The target is osmotically inducible protein OsmC, from an unclassified member of Candidatus Omnitrophota, and the binder is a 68-residue minibinder.

Target sequence: MALEVEIRYLEGEKFEIKSLKSGAKAYIDIRREEGYIPSTPNSSELFLASIGGCVMYYAKLYLVNAGIKFDKLKVRVSGEWTKQPVLMIKDIKVKISTDAELRDRKQAFLRFVHNCPVHNTIINTKEIKIEMEE
Starting binder sequence: GMSKKDQEILAAFKEGMSKQFSPAQLKEFADQFIAKYEKSGVKTDKQFKELLYDHFDEFLLAELRKKQ

Folding the sequences together gives this model.
């Protein structure tokens, strides 16, 4: 089962994201001029958001399928820019906040959430190939 | 044999699942868990709960893999 997105240059510092399966669209704005407030996240923030969204989905699935009620469920994802060994984001941390009563289920909950596919992809990917399309 | 308290824990657990899983899925869950429990050597309520929580993780992951 293949996943495919297209990123299209629009203008200036803005790009369009299109899911090729569904046609759903989103946007990237990398402009960072002083005083400018972007209307959409930049690419690095979307990388963190992809992790947080996957964690959120698995957290929500666990709670709903276990019949555990909640009114609040939030996921915060952070990382730290580093120049070593290359320019990259290090120390990615995911924090889950909820009013769900987990008590002694907390560790099983976290183990389940660690199975989210985006987390697995990051941990197990050795190479991303970049090529020109003919 | 499960203690009465452990039987009540399993029953309450299945009740929490009941809005999202069919009766057939709940039976499958329980049958699989009981088989694991009988092989497990679990002696305490804490061990029972941990086995049950681990089984739920596995069951839910398996159900997600069935979706396309």
């Amino acid at each position: 089962m293949a996943l495919e997105v297209e990123i299209r240059y629009l203008e200036g510092e803005k790009f369009e994201i299109k899911s090729l399966k569904s046609g759903a669209k989103a946007y990237i704005d990398i402009r960072r001029e002083e005083g400018y407030i972007p209307s959409t996240p930049n690419s690095s923030e979307l990388f963190l958001a992809s992790i947080g969204g996957c964690v959120m989905y698995y957290a929500k699935l666990y709670l709903v399928n276990a019949g555990i009620k909640f009114d609040k469920l939030k996921v915060r994802v952070s990382g730290e820019w580093t120049k070593q060994p290359v320019l990259m984001i290090k120390d990615i941390k995911v924090k889950i906040s909820t009013d769900a009563e987990l008590r002694d289920r907390k560790q099983a909950f976290l183990r389940f959430v660690h199975n989210c596919p985006v987390h697995n992809t990051i941990i197990n990917t050795k190479e991303i190939k970049i090529e020109m399309e003919e | 044999g499960m203690s009465k308290k452990d039987q009540e824990i399993l029953a309450a657990f299945k009740e929490g699942m009941s809005k999202q899983f069919s009766p057939a899925q709940l039976k499958e869950f329980a049958d699989q868990f009981i088989a694991k429990y009988e092989k497990s050597g679990v002696k305490t309520d804490k061990q029972f709960k941990e086995l049950l929580y681990d089984h739920f993780d596995e069951f839910l992951l398996a159900e997600l893999r069935k979706k396309q």

Everything I say about structure and binding comes from computed models; the effects are plausible, but nobody has verified them in the laboratory.

## Design 1: F21N

We begin in the loop after the binder's first helix. Phe21 rests against the target's Asn65, and the edit replaces that aromatic ring with asparagine, which is smaller and polar.

Under F21N, the predicted affinity of this binder moves sharply downward, so phenylalanine stays. The model no longer settles on a trustworthy placement for Asn21 against the target. My inference is that the small amide cannot replace the broad nonpolar surface of the ring.

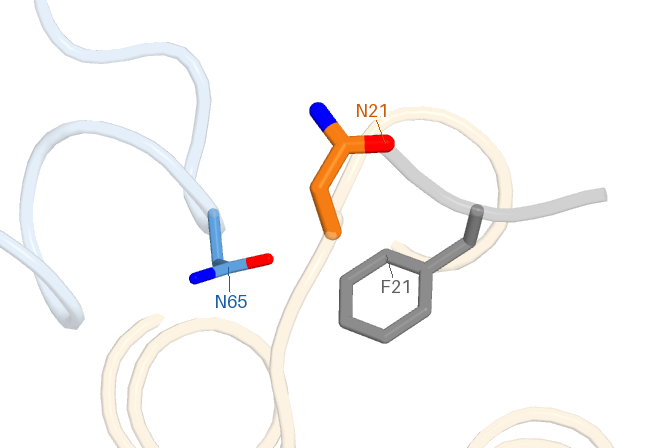
F21N in the loop after helix 1, laid onto the earlier design's pose, with the old side chain in gray, the new one in orange and the target's Asn65 in blue. Throughout, dashed lines are the polar contacts of just the one model drawn; the text goes by what most predictions agree on, which may be fewer bonds.

## Design 2: D6Q and D57N

Two edits come together here. Asp6, on helix 1, has no lasting contact with the target. Asp57, on helix 3, lies against the target's Ala108 and Phe112. The edits make them glutamine and asparagine, and both swaps exchange an acid for a neutral amide.

Binding of this binder to the target, given D6Q and D57N, is predicted to rise. Both edits are carried forward into the working design. Gln6 still has no lasting contact. Asn57 keeps its place against Phe112, and its side chain now hydrogen-bonds to the backbone of Ala108. Elsewhere, the binder's Leu64 loses its contact with Phe112. The new hydrogen bond is a likely reason for the gain, but the two edits were never separated, so neither can claim the credit.

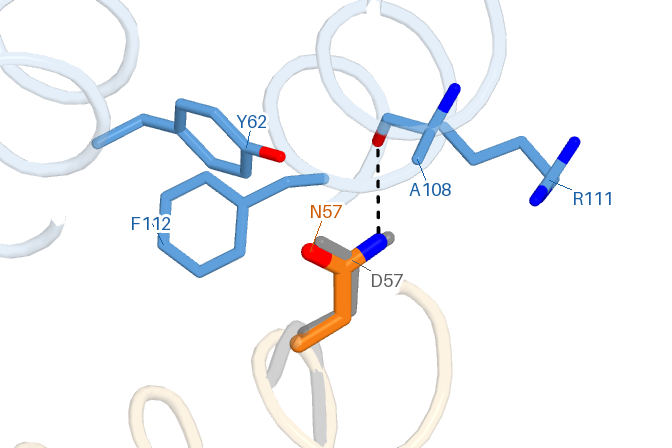
D57N on helix 3, shown with the target's Tyr62, Ala108, Arg111 and Phe112.

## Design 3: L60D and L64A

Staying on helix 3, we turn to two leucines. Leu60 nestles against the target's Asn65 and Phe112, while Leu64 lies on Tyr58 and Leu61. One edit brings in an acid, and the other trims the side chain to a single methyl group.

In the variant with L60D and L64A, the bond with the target is predicted to be far weaker than in the working design. Both leucines stay. Neither new residue has a dependable modelled position at the interface. A charge placed beside a largely nonpolar surface, together with lost bulk, probably explains this, though the pair cannot tell us how much each edit contributes.

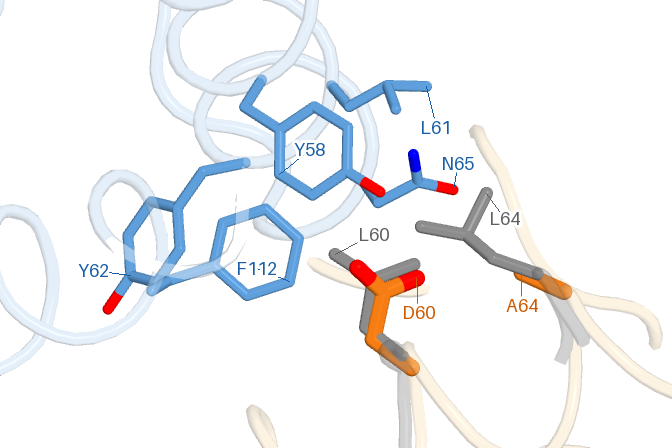
L60D and L64A on helix 3, laid onto the earlier design's pose, with the target's Tyr58, Leu61, Tyr62, Asn65 and Phe112.

## Design 4: K49R and L61Q

Lys49, on helix 3, forms a salt bridge with the target's Asp104. Further along the same helix, Leu61 covers parts of Phe112 and Asn115. The edits are arginine at 49, which keeps the positive charge, and glutamine at 61, which brings polarity.

Under K49R and L61Q, the affinity of this binder is predicted to move downward, and neither edit is kept. Arg49 has only a marginal contact with Asp104, and Gln61 grazes Tyr58, Phe112 and Asn115. It seems that matching the charge is not enough to keep the salt bridge, and that a polar side chain is a poor substitute for leucine beside Phe112. Which edit costs more remains open.

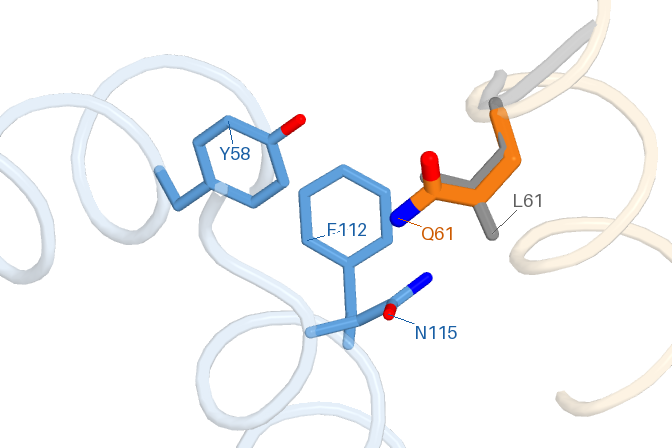
L61Q on helix 3, shown with the target's Tyr58, Phe112 and Asn115.

## Design 5: F13E

Now to helix 1, where Phe13 lies against the target's Arg105. The edit replaces the ring with glutamate, so a negative charge faces a positive one.

Binding of this binder to the target, given F13E, is predicted to rise. The edit joins the working design. Glu13 forms a salt bridge with Arg105, and that pairing of opposite charges is the likely source of the gain. It comes with a loss nearby: the binder's Tyr53 gives up its hydrogen bond to Asp104 and its contact with Ala108, keeping only Arg105.

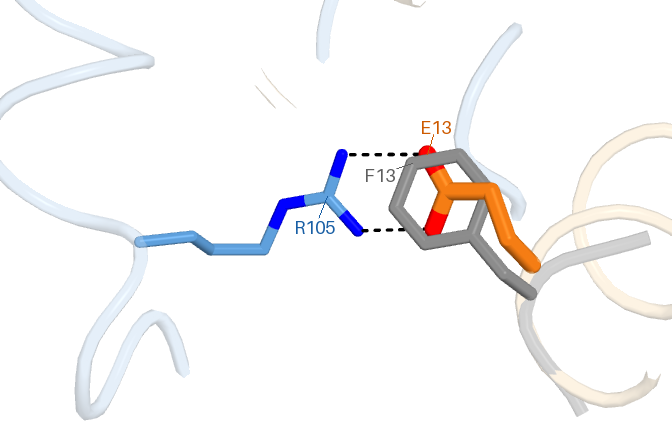
F13E on helix 1, shown with the target's Arg105.

## Design 6: D54A and N57Q

Back on helix 3, Asp54 forms a salt bridge with the target's Arg111. One turn away, Asn57 bonds to the backbone of Ala108 and rests on Phe112. The edits remove the acid at 54 and lengthen the amide at 57 by one carbon.

In the variant with D54A and N57Q, the bond with the target is predicted to be much weaker than in the working design, which keeps Asp54 and Asn57. Ala54 has little more than a passing contact with Ala108 and Arg111. Gln57 lies over Arg111 and Phe112, without the bond to the Ala108 backbone. Losing both the salt bridge and the hydrogen bond fits the large drop, but we cannot divide it between them.

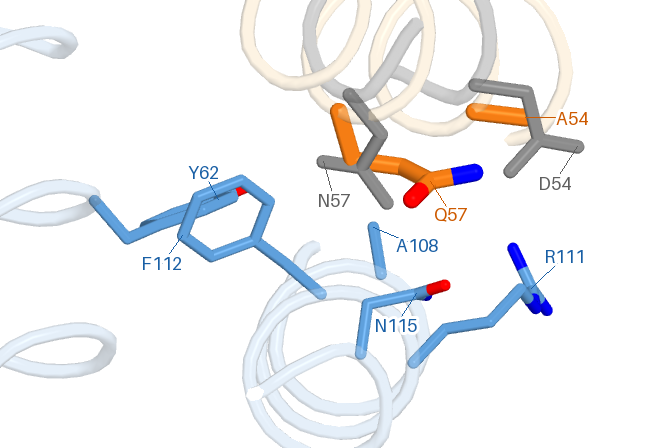
D54A and N57Q on helix 3, shown with the target's Tyr62, Ala108, Arg111, Phe112 and Asn115.

## Design 7: G16H and F21L

Gly16, on helix 1, has no side chain to offer, but its backbone hydrogen-bonds to the backbone of the target's Gly67. Phe21 is still against Asn65. The edits put a histidine ring at 16 and a leucine at 21.

Under G16H and F21L, the affinity of this binder is predicted to move downward, and both edits are dropped. His16 lies against Gly67, but the backbone bond is gone, and Leu21 makes only faint contact with Asn65. A likely reason is that the added bulk at 16 disturbs a close approach between the two backbones. The change at 21 may contribute too.

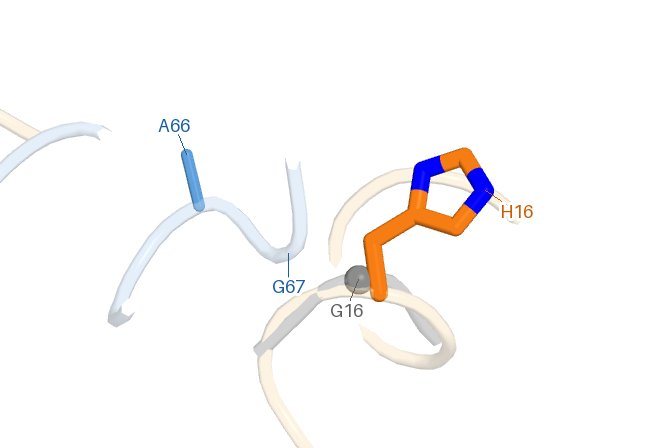
G16H on helix 1, shown with the target's Ala66 and Gly67.

## Design 8: N57W

This is a single edit at position 57. Asn57, with its bond to the Ala108 backbone and its contact with Phe112, becomes tryptophan, the largest side chain of all.

Binding of this binder to the target, given N57W, is predicted to drop steeply, so asparagine remains. The model cannot place Trp57 reliably. Size is the simplest explanation: the space that suits asparagine probably has no room for a double ring, even with an aromatic residue next door.

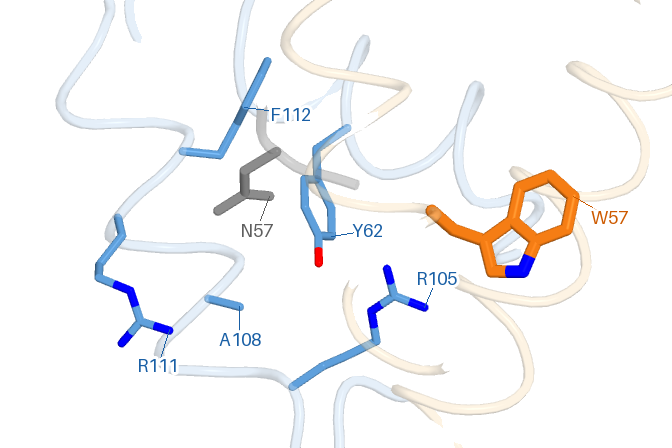
N57W on helix 3, laid onto the earlier design's pose, with the target's Tyr62, Arg105, Ala108, Arg111 and Phe112.

## Design 9: Y53E and N57E

Tyr53 lies against the target's Arg105, and Asn57 has the contacts we have just seen. Both become glutamate, which adds two negative charges to the same face of helix 3.

In the variant with Y53E and N57E, the bond with the target is predicted to be far weaker than in the working design. Neither edit is carried on. No reliable position emerges for either glutamate. Target arginines are close by, yet their positive charge evidently does not make up for the lost tyrosine ring and asparagine amide. The contacts do not say which loss matters more.

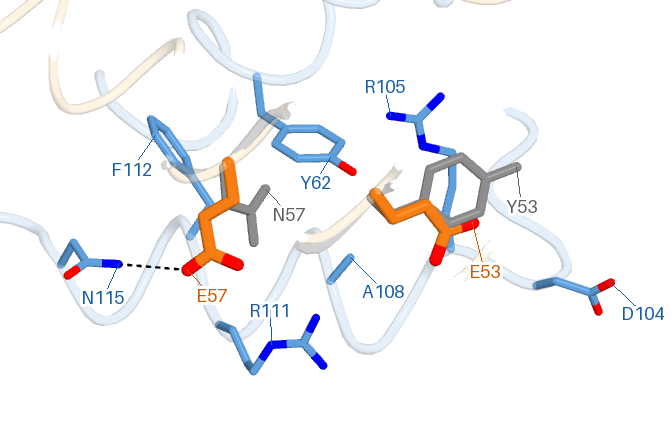
Y53E and N57E on helix 3, shown with the target's Tyr62, Asp104, Arg105, Ala108, Arg111, Phe112 and Asn115.

## Design 10: F21I

Here is position 21 again, this time alone. Phe21, resting on the target's Asn65, becomes isoleucine, which is still nonpolar but smaller and not aromatic.

Under F21I, the affinity of this binder is predicted to move downward, and phenylalanine keeps its place. Ile21 scarcely reaches Asn65. Since greasiness is preserved, the likely loss is the size and flat face of the ring.

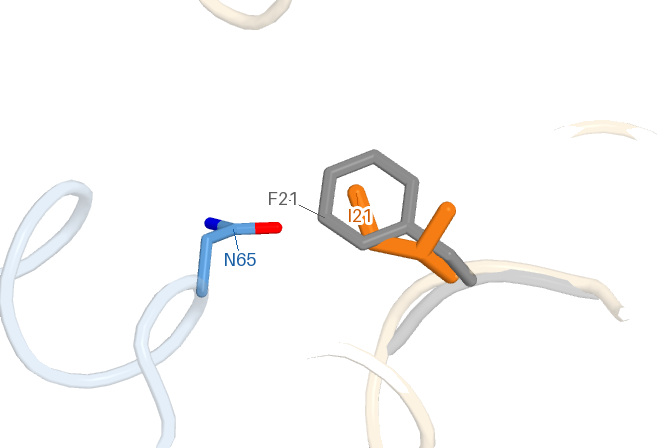
F21I in the loop after helix 1, shown with the target's Asn65.

## Design 11: G16R and Y53L

Gly16 offers its backbone bond to Gly67, and Tyr53 its contact with Arg105. The edits place a long, positively charged side chain at 16 and a nonpolar, ringless one at 53.

Binding of this binder to the target, given G16R and Y53L, is predicted to drop, so both edits are set aside. Arg16 ends up near the target's Arg105, where like charges should repel, and the backbone bond to Gly67 is lost. Leu53 does lie against Arg105 and Ala108, and Lys49 gains a packing contact with Asp104. Those contacts do not offset the loss, and the arginine is a plausible culprit, though not an isolated one.

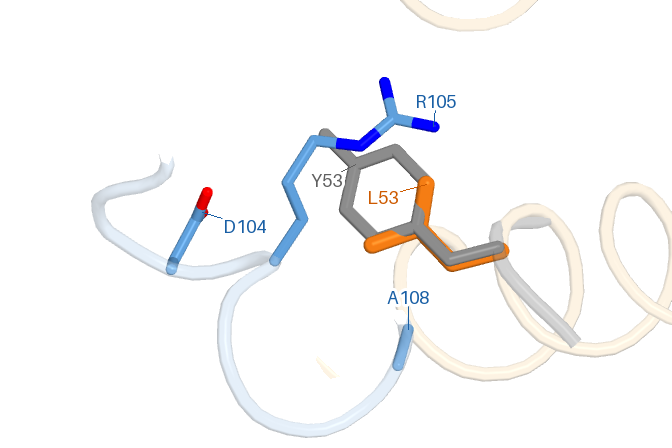
Y53L on helix 3, shown with the target's Asp104, Arg105 and Ala108.

## Design 12: M17T and Y53E

Met17, on helix 1, has only slight contact with the target's Asn65 and Ala66. Tyr53 rests on Arg105. The edits bring in a small polar threonine and, once more, a glutamate at 53.

In the variant with M17T and Y53E, the bond with the target is predicted to be much weaker than in the working design, which stays unchanged. Neither new side chain has a dependable position. Glutamate at 53 has now appeared in two large losses, each time with a partner edit, so suspicion falls on it without proof. Losing the tyrosine ring is the likeliest common thread.

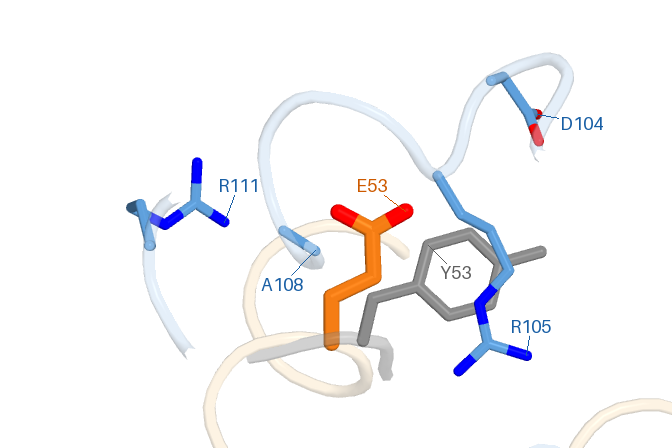
Y53E on helix 3, shown with the target's Asp104, Arg105, Ala108 and Arg111.

## Design 13: F56N and L60Y

Phe56, on helix 3, covers the target's Tyr62, Asn65 and Ala66, while Leu60 sits on Asn65 and Phe112. The edits take the ring away from 56 and put one at 60.

Under F56N and L60Y, the affinity of this binder is predicted to fall a long way, and neither edit survives. There are gains: Asn56 hydrogen-bonds to Asn65, Tyr60 touches Leu61, Asn65 and Phe112, Glu50 forms a salt bridge with Arg111, and Tyr53 regains Asp104 and Ala108. Against that, Gly16 loses its backbone bond, and Gln20 loses its contacts with Val64 and Asn65. One hydrogen bond probably cannot replace the broad nonpolar cover of Phe56, though Tyr60 may share the blame.

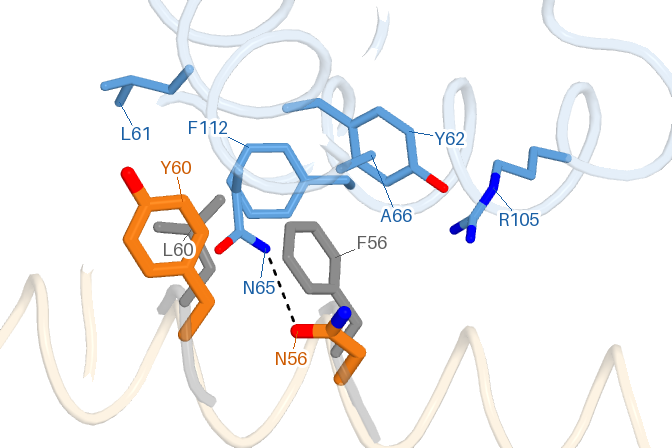
F56N and L60Y on helix 3, shown with the target's Leu61, Tyr62, Asn65, Ala66, Arg105 and Phe112.

## Design 14: Q20T and L60N

Gln20, in the loop after helix 1, lies against the target's Val64 and Asn65. Leu60 is on Asn65 and Phe112. The edits are a shorter threonine at 20 and a polar asparagine at 60.

Binding of this binder to the target, given Q20T and L60N, is predicted to stay about level, and the working design is left as it was. Thr20 keeps Asn65 but not Val64. Asn60 keeps both of its neighbours and adds a hydrogen bond to Asn65, which may balance the nonpolar surface it gives up.

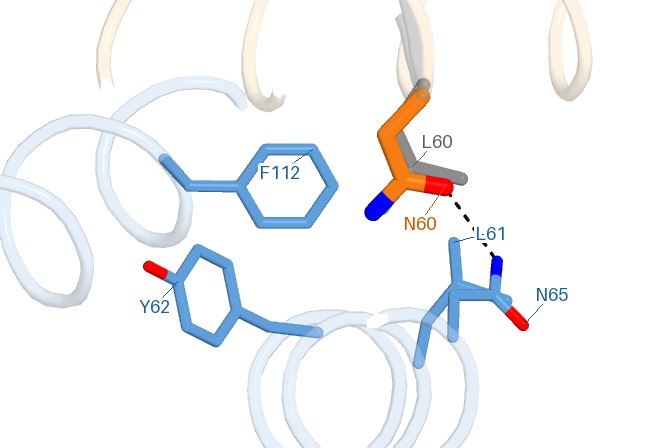
L60N on helix 3, shown with the target's Leu61, Tyr62, Asn65 and Phe112.

## Design 15: Q68M

Gln68 is the binder's last residue, in a loose tail that just reaches the target's Met1. The edit makes it methionine.

In the Q68M variant, the bond with the target is predicted to be about as strong as in the working design, and glutamine is retained. Met68 has no lasting contact. With so little touching before or after, a small effect is unsurprising.

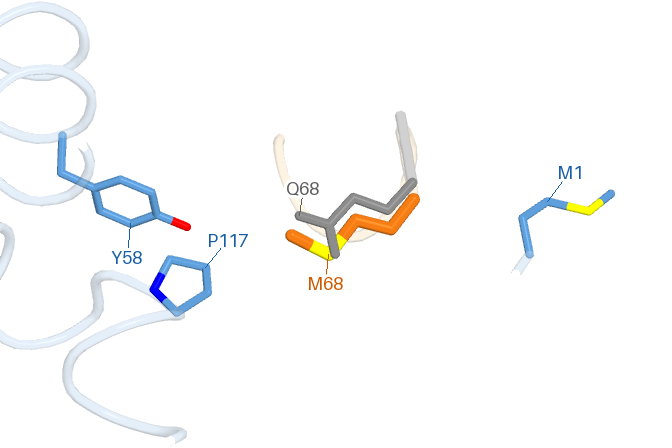
Q68M at the end of the binder chain, shown with the target's Met1, Tyr58 and Pro117.

## Design 16: N57K

We return to position 57, alone. Asn57, bonded to the Ala108 backbone and resting on Phe112, becomes lysine, which is longer and positively charged.

Under N57K, the affinity of this binder is predicted to move downward, and asparagine stays. Lys57 lies over Arg111 and Phe112, but its charge sits close to the like charge of Arg111, and the bond to Ala108 is gone. Repulsion plus that lost bond is a reasonable explanation.

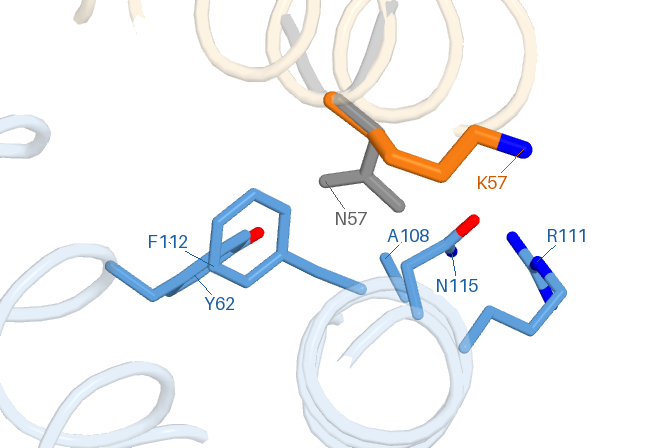
N57K on helix 3, shown with the target's Tyr62, Ala108, Arg111, Phe112 and Asn115.

## The design we end with

The best design overall is therefore the one that carries D6Q, D57N and F13E, and its binding is predicted to be far stronger than the starting design's.

Final binder sequence: GMSKKQQEILAAEKEGMSKQFSPAQLKEFADQFIAKYEKSGVKTDKQFKELLYDHFNEFLLAELRKKQ

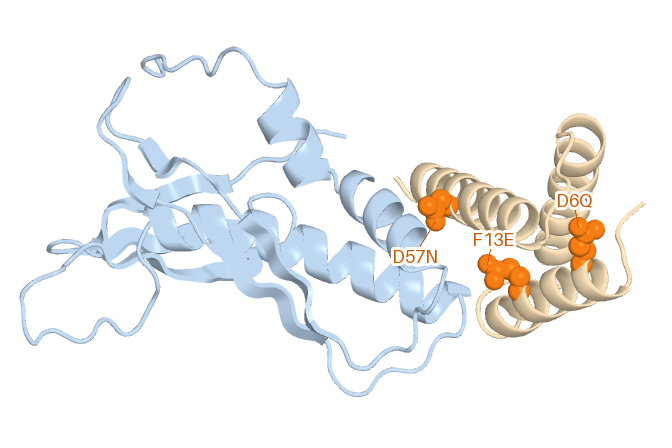
The whole final complex, with the target in pale blue, the binder in pale orange, and the side chains that differ from the start as orange spheres.

## What this target wants from a binder

The predictions favor a helix 3 that mixes nonpolar cover with well-placed charge. Around the target's Phe112, they favor leucine at 61 and 64, though each was tested only alongside another edit. Position 60 is more forgiving: asparagine held level there together with Q20T, while aspartate and tyrosine appeared in losing pairs. Phe56 seems worth keeping over Tyr62, Asn65 and Ala66, again on paired evidence.

Position 57 gives a firmer lesson. Asparagine suits it, while tryptophan and lysine each lose on their own. Avoid great bulk there, and avoid positive charge facing Arg111.

For charge, the predictions favor an acid at 13 for Arg105, an acid at 54 for Arg111 and lysine at 49 for Asp104. Only the first was tested alone. Tyrosine looks best of those tried at 53, with glutamate the one to avoid, though its partners cloud the verdict.

On the other side of the interface, keep phenylalanine at 21, since both asparagine and isoleucine fall short by themselves. Keep glycine at 16 as well, where the backbones meet at Gly67 and both larger residues came with losses. The tail at 68 matters little.